# Designing a minibinder against a dioxygenase beta subunit

The target was the beta subunit of an aromatic-ring-hydroxylating dioxygenase from Alcaligenaceae.

Target sequence: MKMIAPDAELRTNIEDFLIAEARMLDQRRFEEWASLFTEDGYYWAPSKPEQQDPWNEVSLFFDDREIMENRIARLRHPKIYAQLPASRAVRQISNIKIDDHEEGGLIQAHSTFFMFEHRPTLPHPVERIFAGHVTHCLLRSDGTFKIASKKVLIANCDAVHDPMFVYF

Starting minibinder: SYEERKRRFKKIKKRLSDEDFEEIKEIRKRQHGGLPAKRFLKNLEKEGIITEEERKFILKMLFGGYLDEETLKDR

Predicted starting complex, target first:
Amino acid sequence: MKMIAPDAELRTNIEDFLIAEARMLDQRRFEEWASLFTEDGYYWAPSKPEQQDPWNEVSLFFDDREIMENRIARLRHPKIYAQLPASRAVRQISNIKIDDHEEGGLIQAHSTFFMFEHRPTLPHPVERIFAGHVTHCLLRSDGTFKIASKKVLIANCDAVHDPMFVYF
Amino acid sequence: SYEERKRRFKKIKKRLSDEDFEEIKEIRKRQHGGLPAKRFLKNLEKEGIITEEERKFILKMLFGGYLDEETLKDR
Repeated sequence: MKMIAPDAELRTNIEDFLIAEARMLDQRRFEEWASLFTEDGYYWAPSKPEQQDPWNEVSLFFDDREIMENRIARLRHPKIYAQLPASRAVRQISNIKIDDHEEGGLIQAHSTFFMFEHRPTLPHPVERIFAGHVTHCLLRSDGTFKIASKKVLIANCDAVHDPMFVYF
Repeated sequence: SYEERKRRFKKIKKRLSDEDFEEIKEIRKRQHGGLPAKRFLKNLEKEGIITEEERKFILKMLFGGYLDEETLKDR
């Protein structure tokens, strides 16, 4: 018997949260974005479609709050040898599905994204396209949400990537 | 400064086993992951090889973009 589904208000609130997160990232408001994570929260981008263990295999990202702060500092102040212009990103969030079951105050929200990255390097710009599946594990907090974990599985996660100058 | 960071890392490097130094080089080369590198450094701290301050310094050097290949060269 299935009697419980996310109500329309919950769905609207999660959609608004995901859109606000996407806008923070597109606007390079990385410190605000990182503050959306819980103190013990983490961000995981697998390097293989079937990766199960972020600890014993290398991931594209597997970051706690401290590591996020360090990567964000790099995004603000690139290294001397590899000084690169800041990336401009535009992303869309779609296909939002919220799991029916809330366990321990945690809500699983699934989505997809498409992101265009433009780096205005000379003599030619560098442009990348990313698309992927995202799972947010959200915790209700003060009328909004915090991110307990974010998993981002990009479609080409196992390709050879130049260094990442973005978060998804 | 760059020279000060290089000097600090050289002192740490002398205390590292060959295996531990190779692991730091691999972490820098990949520029991926994160928490496994932090776990590795925390284990070095537990073993008394580096201090907490040195662990935070190395983590910042690895993920904050301050550790270059010249500083990581073998001797």

Every structure here, and every verdict on whether a change helped binding, hurt it or left it alone, came from computation rather than measurement.

## The loop leading into helix 3

The first mutant changed R to D at position 28 and L to N at position 35, and it ranked worse than the starting design. The binder's L35 had nestled against target W55, F62, D63, D64 and I67. Asparagine kept the backbone hydrogen bond with target F62 and added a bond to the D64 backbone, but let go of I67, plausibly because a polar amide suits that greasy side chain poorly. Binder D28 only grazed target Y81.

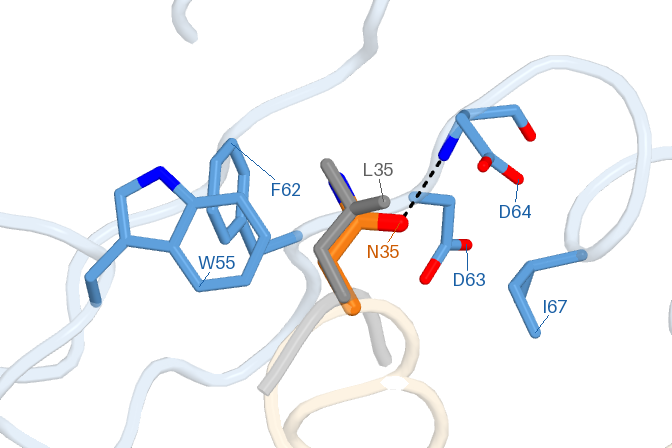
L to N at position 35 beside target W55, F62, D64 and I67, with the old side chain in gray, the new one in orange and target residues in blue. Each close-up shows one of several predicted models, with close polar atoms joined by dashes; the discussion ignores those that don't recur across predictions.

Changing H to K at position 32 and K to I at position 42 was expected to enhance affinity, and this mutant became the working design. Lysine lay against target V58 and L60 just as histidine had, while binder position 42 had no lasting contact before or after. The contacts did not explain the gain.

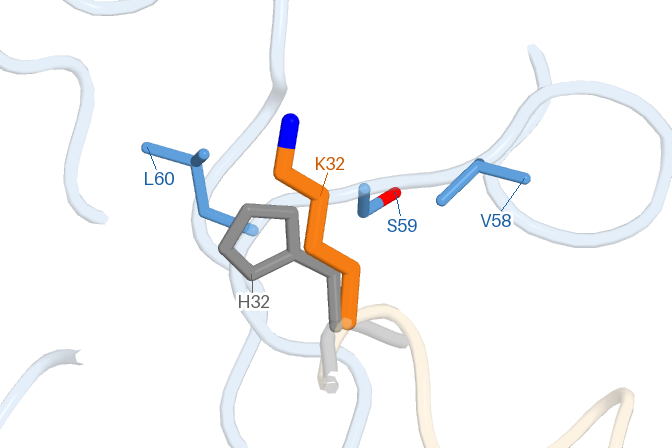
H to K at position 32, with target V58, S59 and L60.

The next mutant combined G to N at position 33, L to M at position 35 and Y to N at position 66. By the model, it was far less likely to bind. The binder's G33 had formed backbone hydrogen bonds with target S59 and F62, and asparagine kept neither, suggesting that this close approach depended on glycine's small size or flexibility. Binder M35 reached target Y42 but lost I67, and binder N66 gave up a faint touch on target H77 and I80.

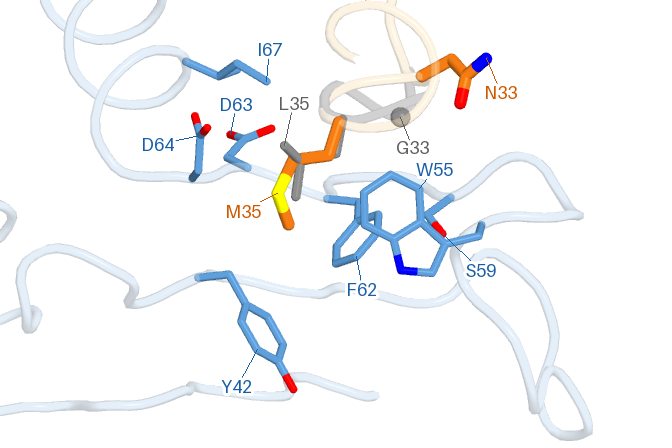
L to M at position 35 and G to N at position 33, with target Y42, W55, S59, F62 and I67.

## Helices 3 and 4 at the target surface

With G to D at position 34 and L to Q at position 59, the design came out far behind in the prediction. Binder D34 pressed on target F62, and the neighboring G33 lost its bond to target S59, as though the added side chain had displaced the loop. Binder Q59 traded leucine's packing on target E66 and I67 for hydrogen bonds to E66 and N70, taking a hydrophobic partner away from I67.

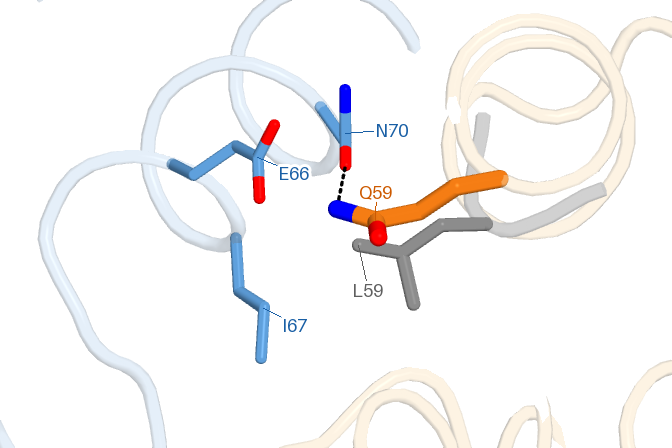
L to Q at position 59, with target E66, I67 and N70.

A mutant carrying R to I at position 30, G to D at position 34 and G to R at position 64 scored far below the working design. Binder R64 gained a hydrogen bond to target N70 and packed on A73, but binder I30 lost arginine's contact with target V58. Aspartate at 34 again coincided with disruption next door: binder G33 no longer bonded to target S59 or F62.

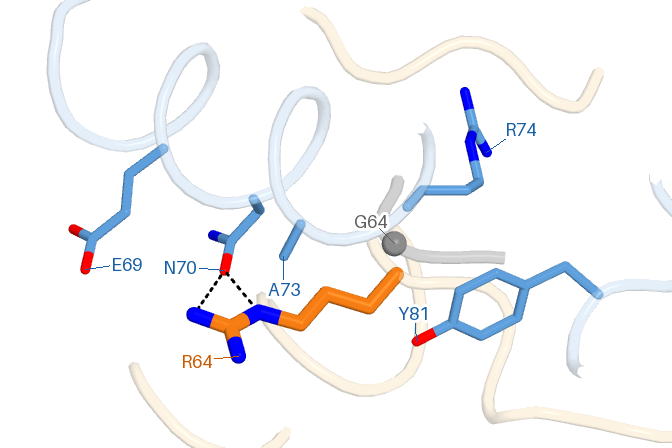
G to R at position 64, with target N70, A73 and R74.

Next came Y to D at position 2, R to F at position 28 and P to N at position 36. The mutant ranked better and replaced the working design. The binder's proline had rested on target W55, whereas asparagine, whose amide can donate a hydrogen bond, engaged the backbone of target P54. The backbone bond to target F62 moved from binder G33 to G34, and binder L35 and K38 came off target I67. Position 36 was a plausible source of the gain, since positions 2 and 28 made no steady contact, but it was not tested alone.

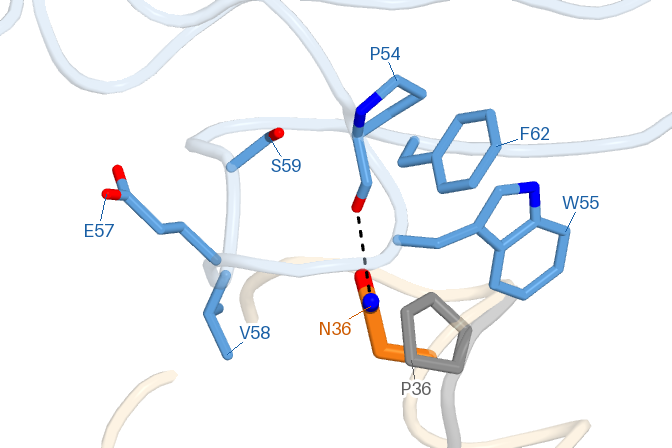
P to N at position 36, with target P54, W55 and F62.

Changing K to D at position 32, F to I at position 63 and G to S at position 65 was expected to reduce affinity sharply. The shorter binder D32 held target V58 but lost L60. Binder F63 had covered target I67 and R71, and isoleucine, lacking the broad ring, sat on N70 and R71 instead. Binder S65 leaned on target R74, while the bond from binder G34 to target F62 disappeared.

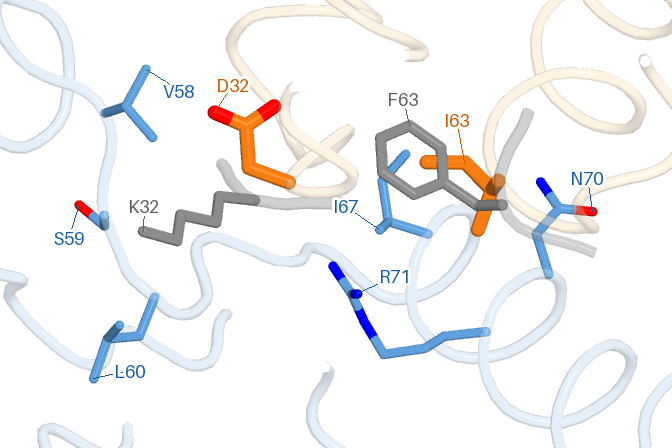
F to I at position 63 and K to D at position 32, with target V58, L60, I67, N70 and R71.

The combination of N to F at position 36, L to V at position 59 and G to Y at position 65 ranked far worse. Binder F36 packed on target W55, E57 and V58 but could not make the amide's bond to P54. Binder V59 touched target E66 rather than I67, and binder Y65 reached target H77. Binder G34 and F63 also lost their holds on target F62 and R71, respectively, so the new packing came at a price.

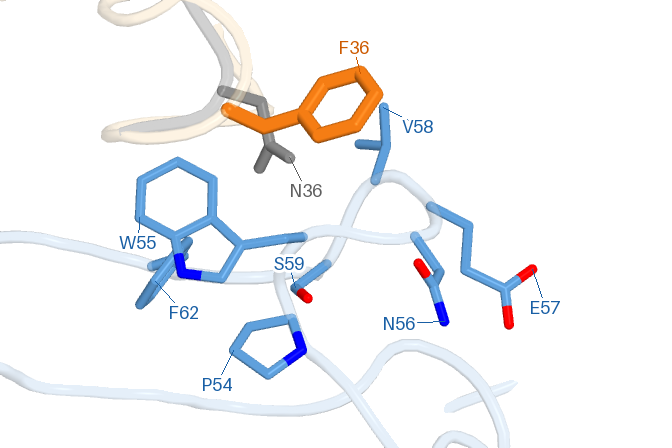
N to F at position 36, with target P54, W55, E57 and V58.

## Around the target's F62 and R71

Three conservative changes, I to V at position 24, K to R at position 29 and L to M at position 35, left predicted affinity about the same, and none was carried forward. Binder positions 24 and 29 made no steady contact. Methionine, similarly hydrophobic to leucine, reproduced its packing on target W55, F62, D63 and D64 and its backbone bond to F62.

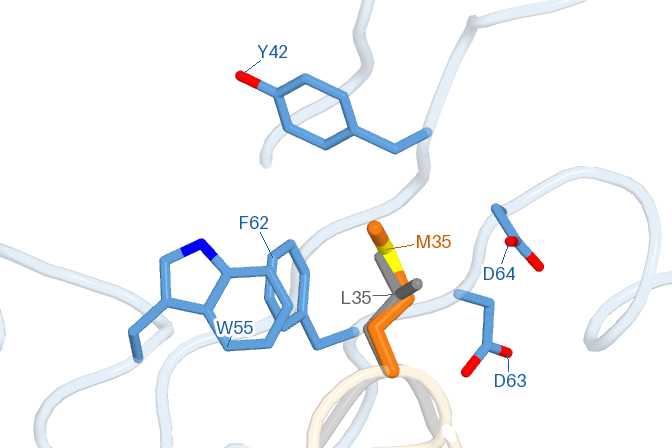
L to M at position 35, with target W55, F62, D63 and D64.

Q to W at position 31, paired with L to W at position 59, made the design much less likely to bind, by the model. Binder W31 kept the backbone bond to target R71 and still lay against R74, but lost glutamine's hydrogen bond to R74. Binder W59 still met target I67, yet binder F63 lost both I67 and R71. One of the bulky rings may have crowded it out.

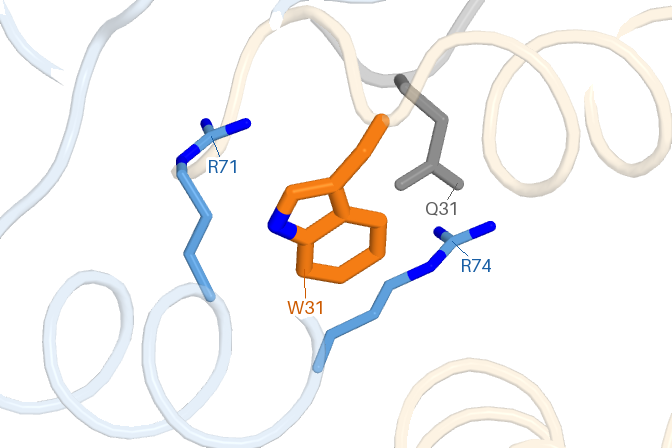
Q to W at position 31, with target R71 and R74.

A mutant with Q to T at position 31, L to M at position 35 and N to Y at position 36 came out behind in the prediction. The binder shifted on the target. Its Y36 bonded to the backbone of target P54, E57 and S59, but its T31 left target R71 and R74 for V58. Binder G33 and M35 lost their backbone bonds to target S59 and F62, which may have outweighed the tyrosine's gains.

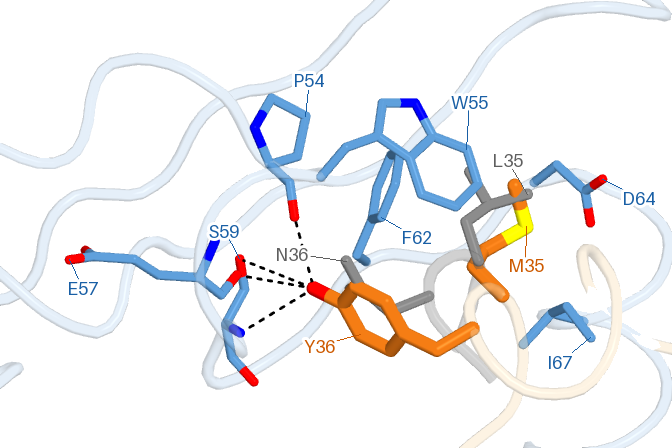
L to M at position 35 and N to Y at position 36, with target P54, W55, E57, S59 and F62.

Changing F to Y at position 28, L to M at position 35 and M to F at position 61 gave a mutant that scored below the working design. Methionine again matched leucine's contacts, and binder positions 28 and 61 had no stable target partner. The only visible loss was the hydrogen bond from binder R39 to the backbone of target W55, leaving the cause uncertain.

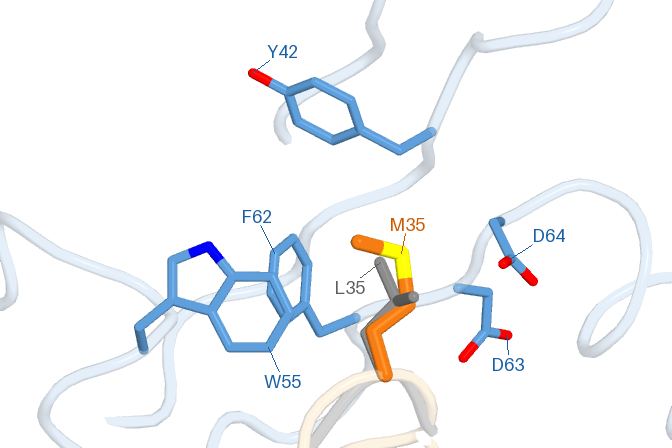
L to M at position 35, with target Y42, W55, F62, D63 and D64.

## The loops and their neighboring helices

R to M at position 30, K to I at position 56 and G to N at position 65 were together expected to reduce affinity greatly. Binder M30 only skimmed target V58, where arginine had packed, and binder position 56 remained marginal to target E66. Binder N65 gained hydrogen bonds to the backbone of target H77 and K79. Glycine can adopt backbone angles that other residues resist, so those bonds may have come with strain just after helix 4.

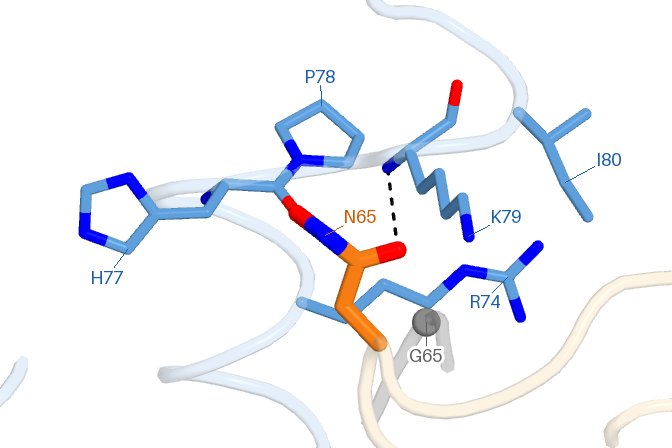
G to N at position 65, with target H77, P78 and K79.

The mutant with K to H at position 32, L to A at position 59 and D to Y at position 68 ranked far worse. The restored binder H32 still packed on target V58 and L60, and binder Y68 merely brushed target K79. The clearest loss was at binder position 59, where alanine no longer reached target I67.

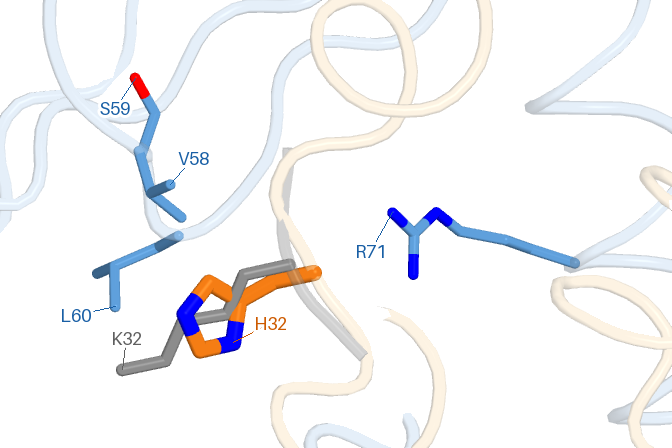
K to H at position 32, with target V58 and L60.

With K to V at position 13, L to M at position 35 and T to D at position 71, the mutant came out ahead in the prediction and became the working design. Methionine once more kept leucine's contacts with target W55, F62, D63 and D64, and binder positions 13 and 71 made no steady contact. The interface offered no explanation, and methionine's mixed results in earlier mutants gave little reason to credit it alone.

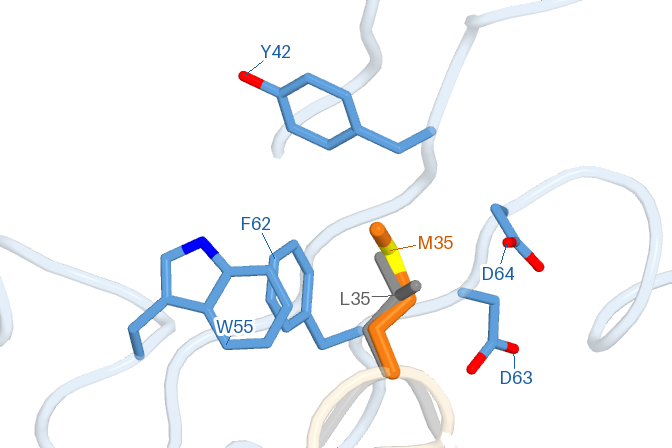
L to M at position 35, with target W55, F62, D63 and D64.

After G to M at position 33 and F to Y at position 63, the design scored far below the working design. Binder M33 lost the backbone bond to target S59, as asparagine had, and binder G34 lost its bond to target F62. Binder Y63 only grazed target I67 and R71, perhaps because its added hydroxyl kept the ring from settling where phenylalanine had.

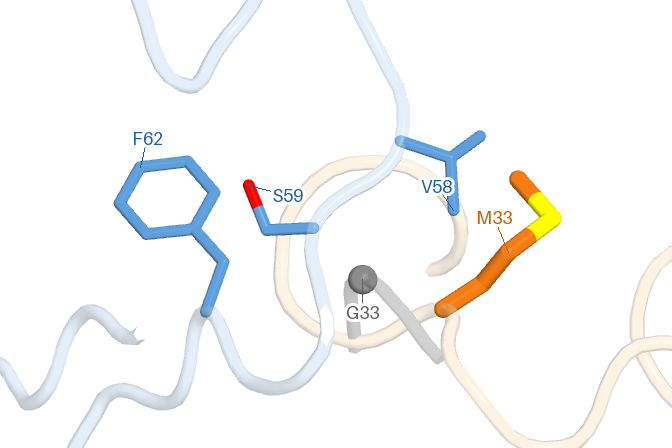
G to M at position 33, with target V58, S59 and F62.

Changing F to L at position 28, N to G at position 36 and G to V at position 65 left the design far less likely to bind, by the model. Without a side chain, binder G36 lost the bond to target P54. Binder V65 packed on target H77 and I80, but binder K32 came off target L60, and position 28 still had no steady contact. As before, extra contacts at 65 did not bring a better prediction.

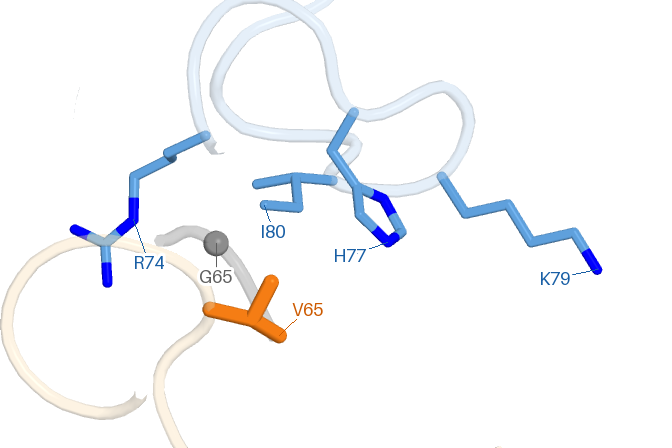
G to V at position 65, with target R74, H77, K79 and I80.

## What the target wants

The best design overall ranked far better than the start and had a confidently predicted interface. It carried D2, V13, F28, K32, M35, N36, I42 and D71, several of which made no steady target contact.

Final sequence: SDEERKRRFKKIVKRLSDEDFEEIKEIFKRQKGGMNAKRFLINLEKEGIITEEERKFILKMLFGGYLDEEDLKDR

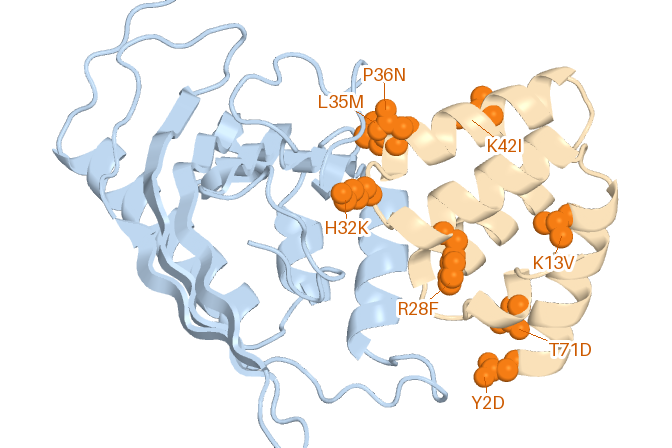
The final complex, with the target in pale blue, the binder in pale orange and side chains that differ from the start as orange spheres.

Changes always came in groups, so single-position preferences remain inferences. The predictions favor a binder that pairs its backbone with target S59 and F62, using glycines at 33 and 34 and a flexible hydrophobic residue, methionine or leucine, at 35 to lie on target W55 and F62. Around that core, they favor long side chains at binder 30 and 32 (arginine and lysine) over target V58, glutamine at 31 for target R71 and R74, and asparagine at 36 for the target P54 backbone. Binder K38 supplied salt bridges to target D64 and E66, and binder R39 rested on target W55.

On helix 4, the predictions favor leucine at 59 and phenylalanine at 63 against target I67, with the ring also covering R71. They argue against smaller, bulkier or more polar replacements there, and against adding side chains at binder 33, 34 or 65. Every mutant that made such a change ranked far worse, even when it gained new contacts.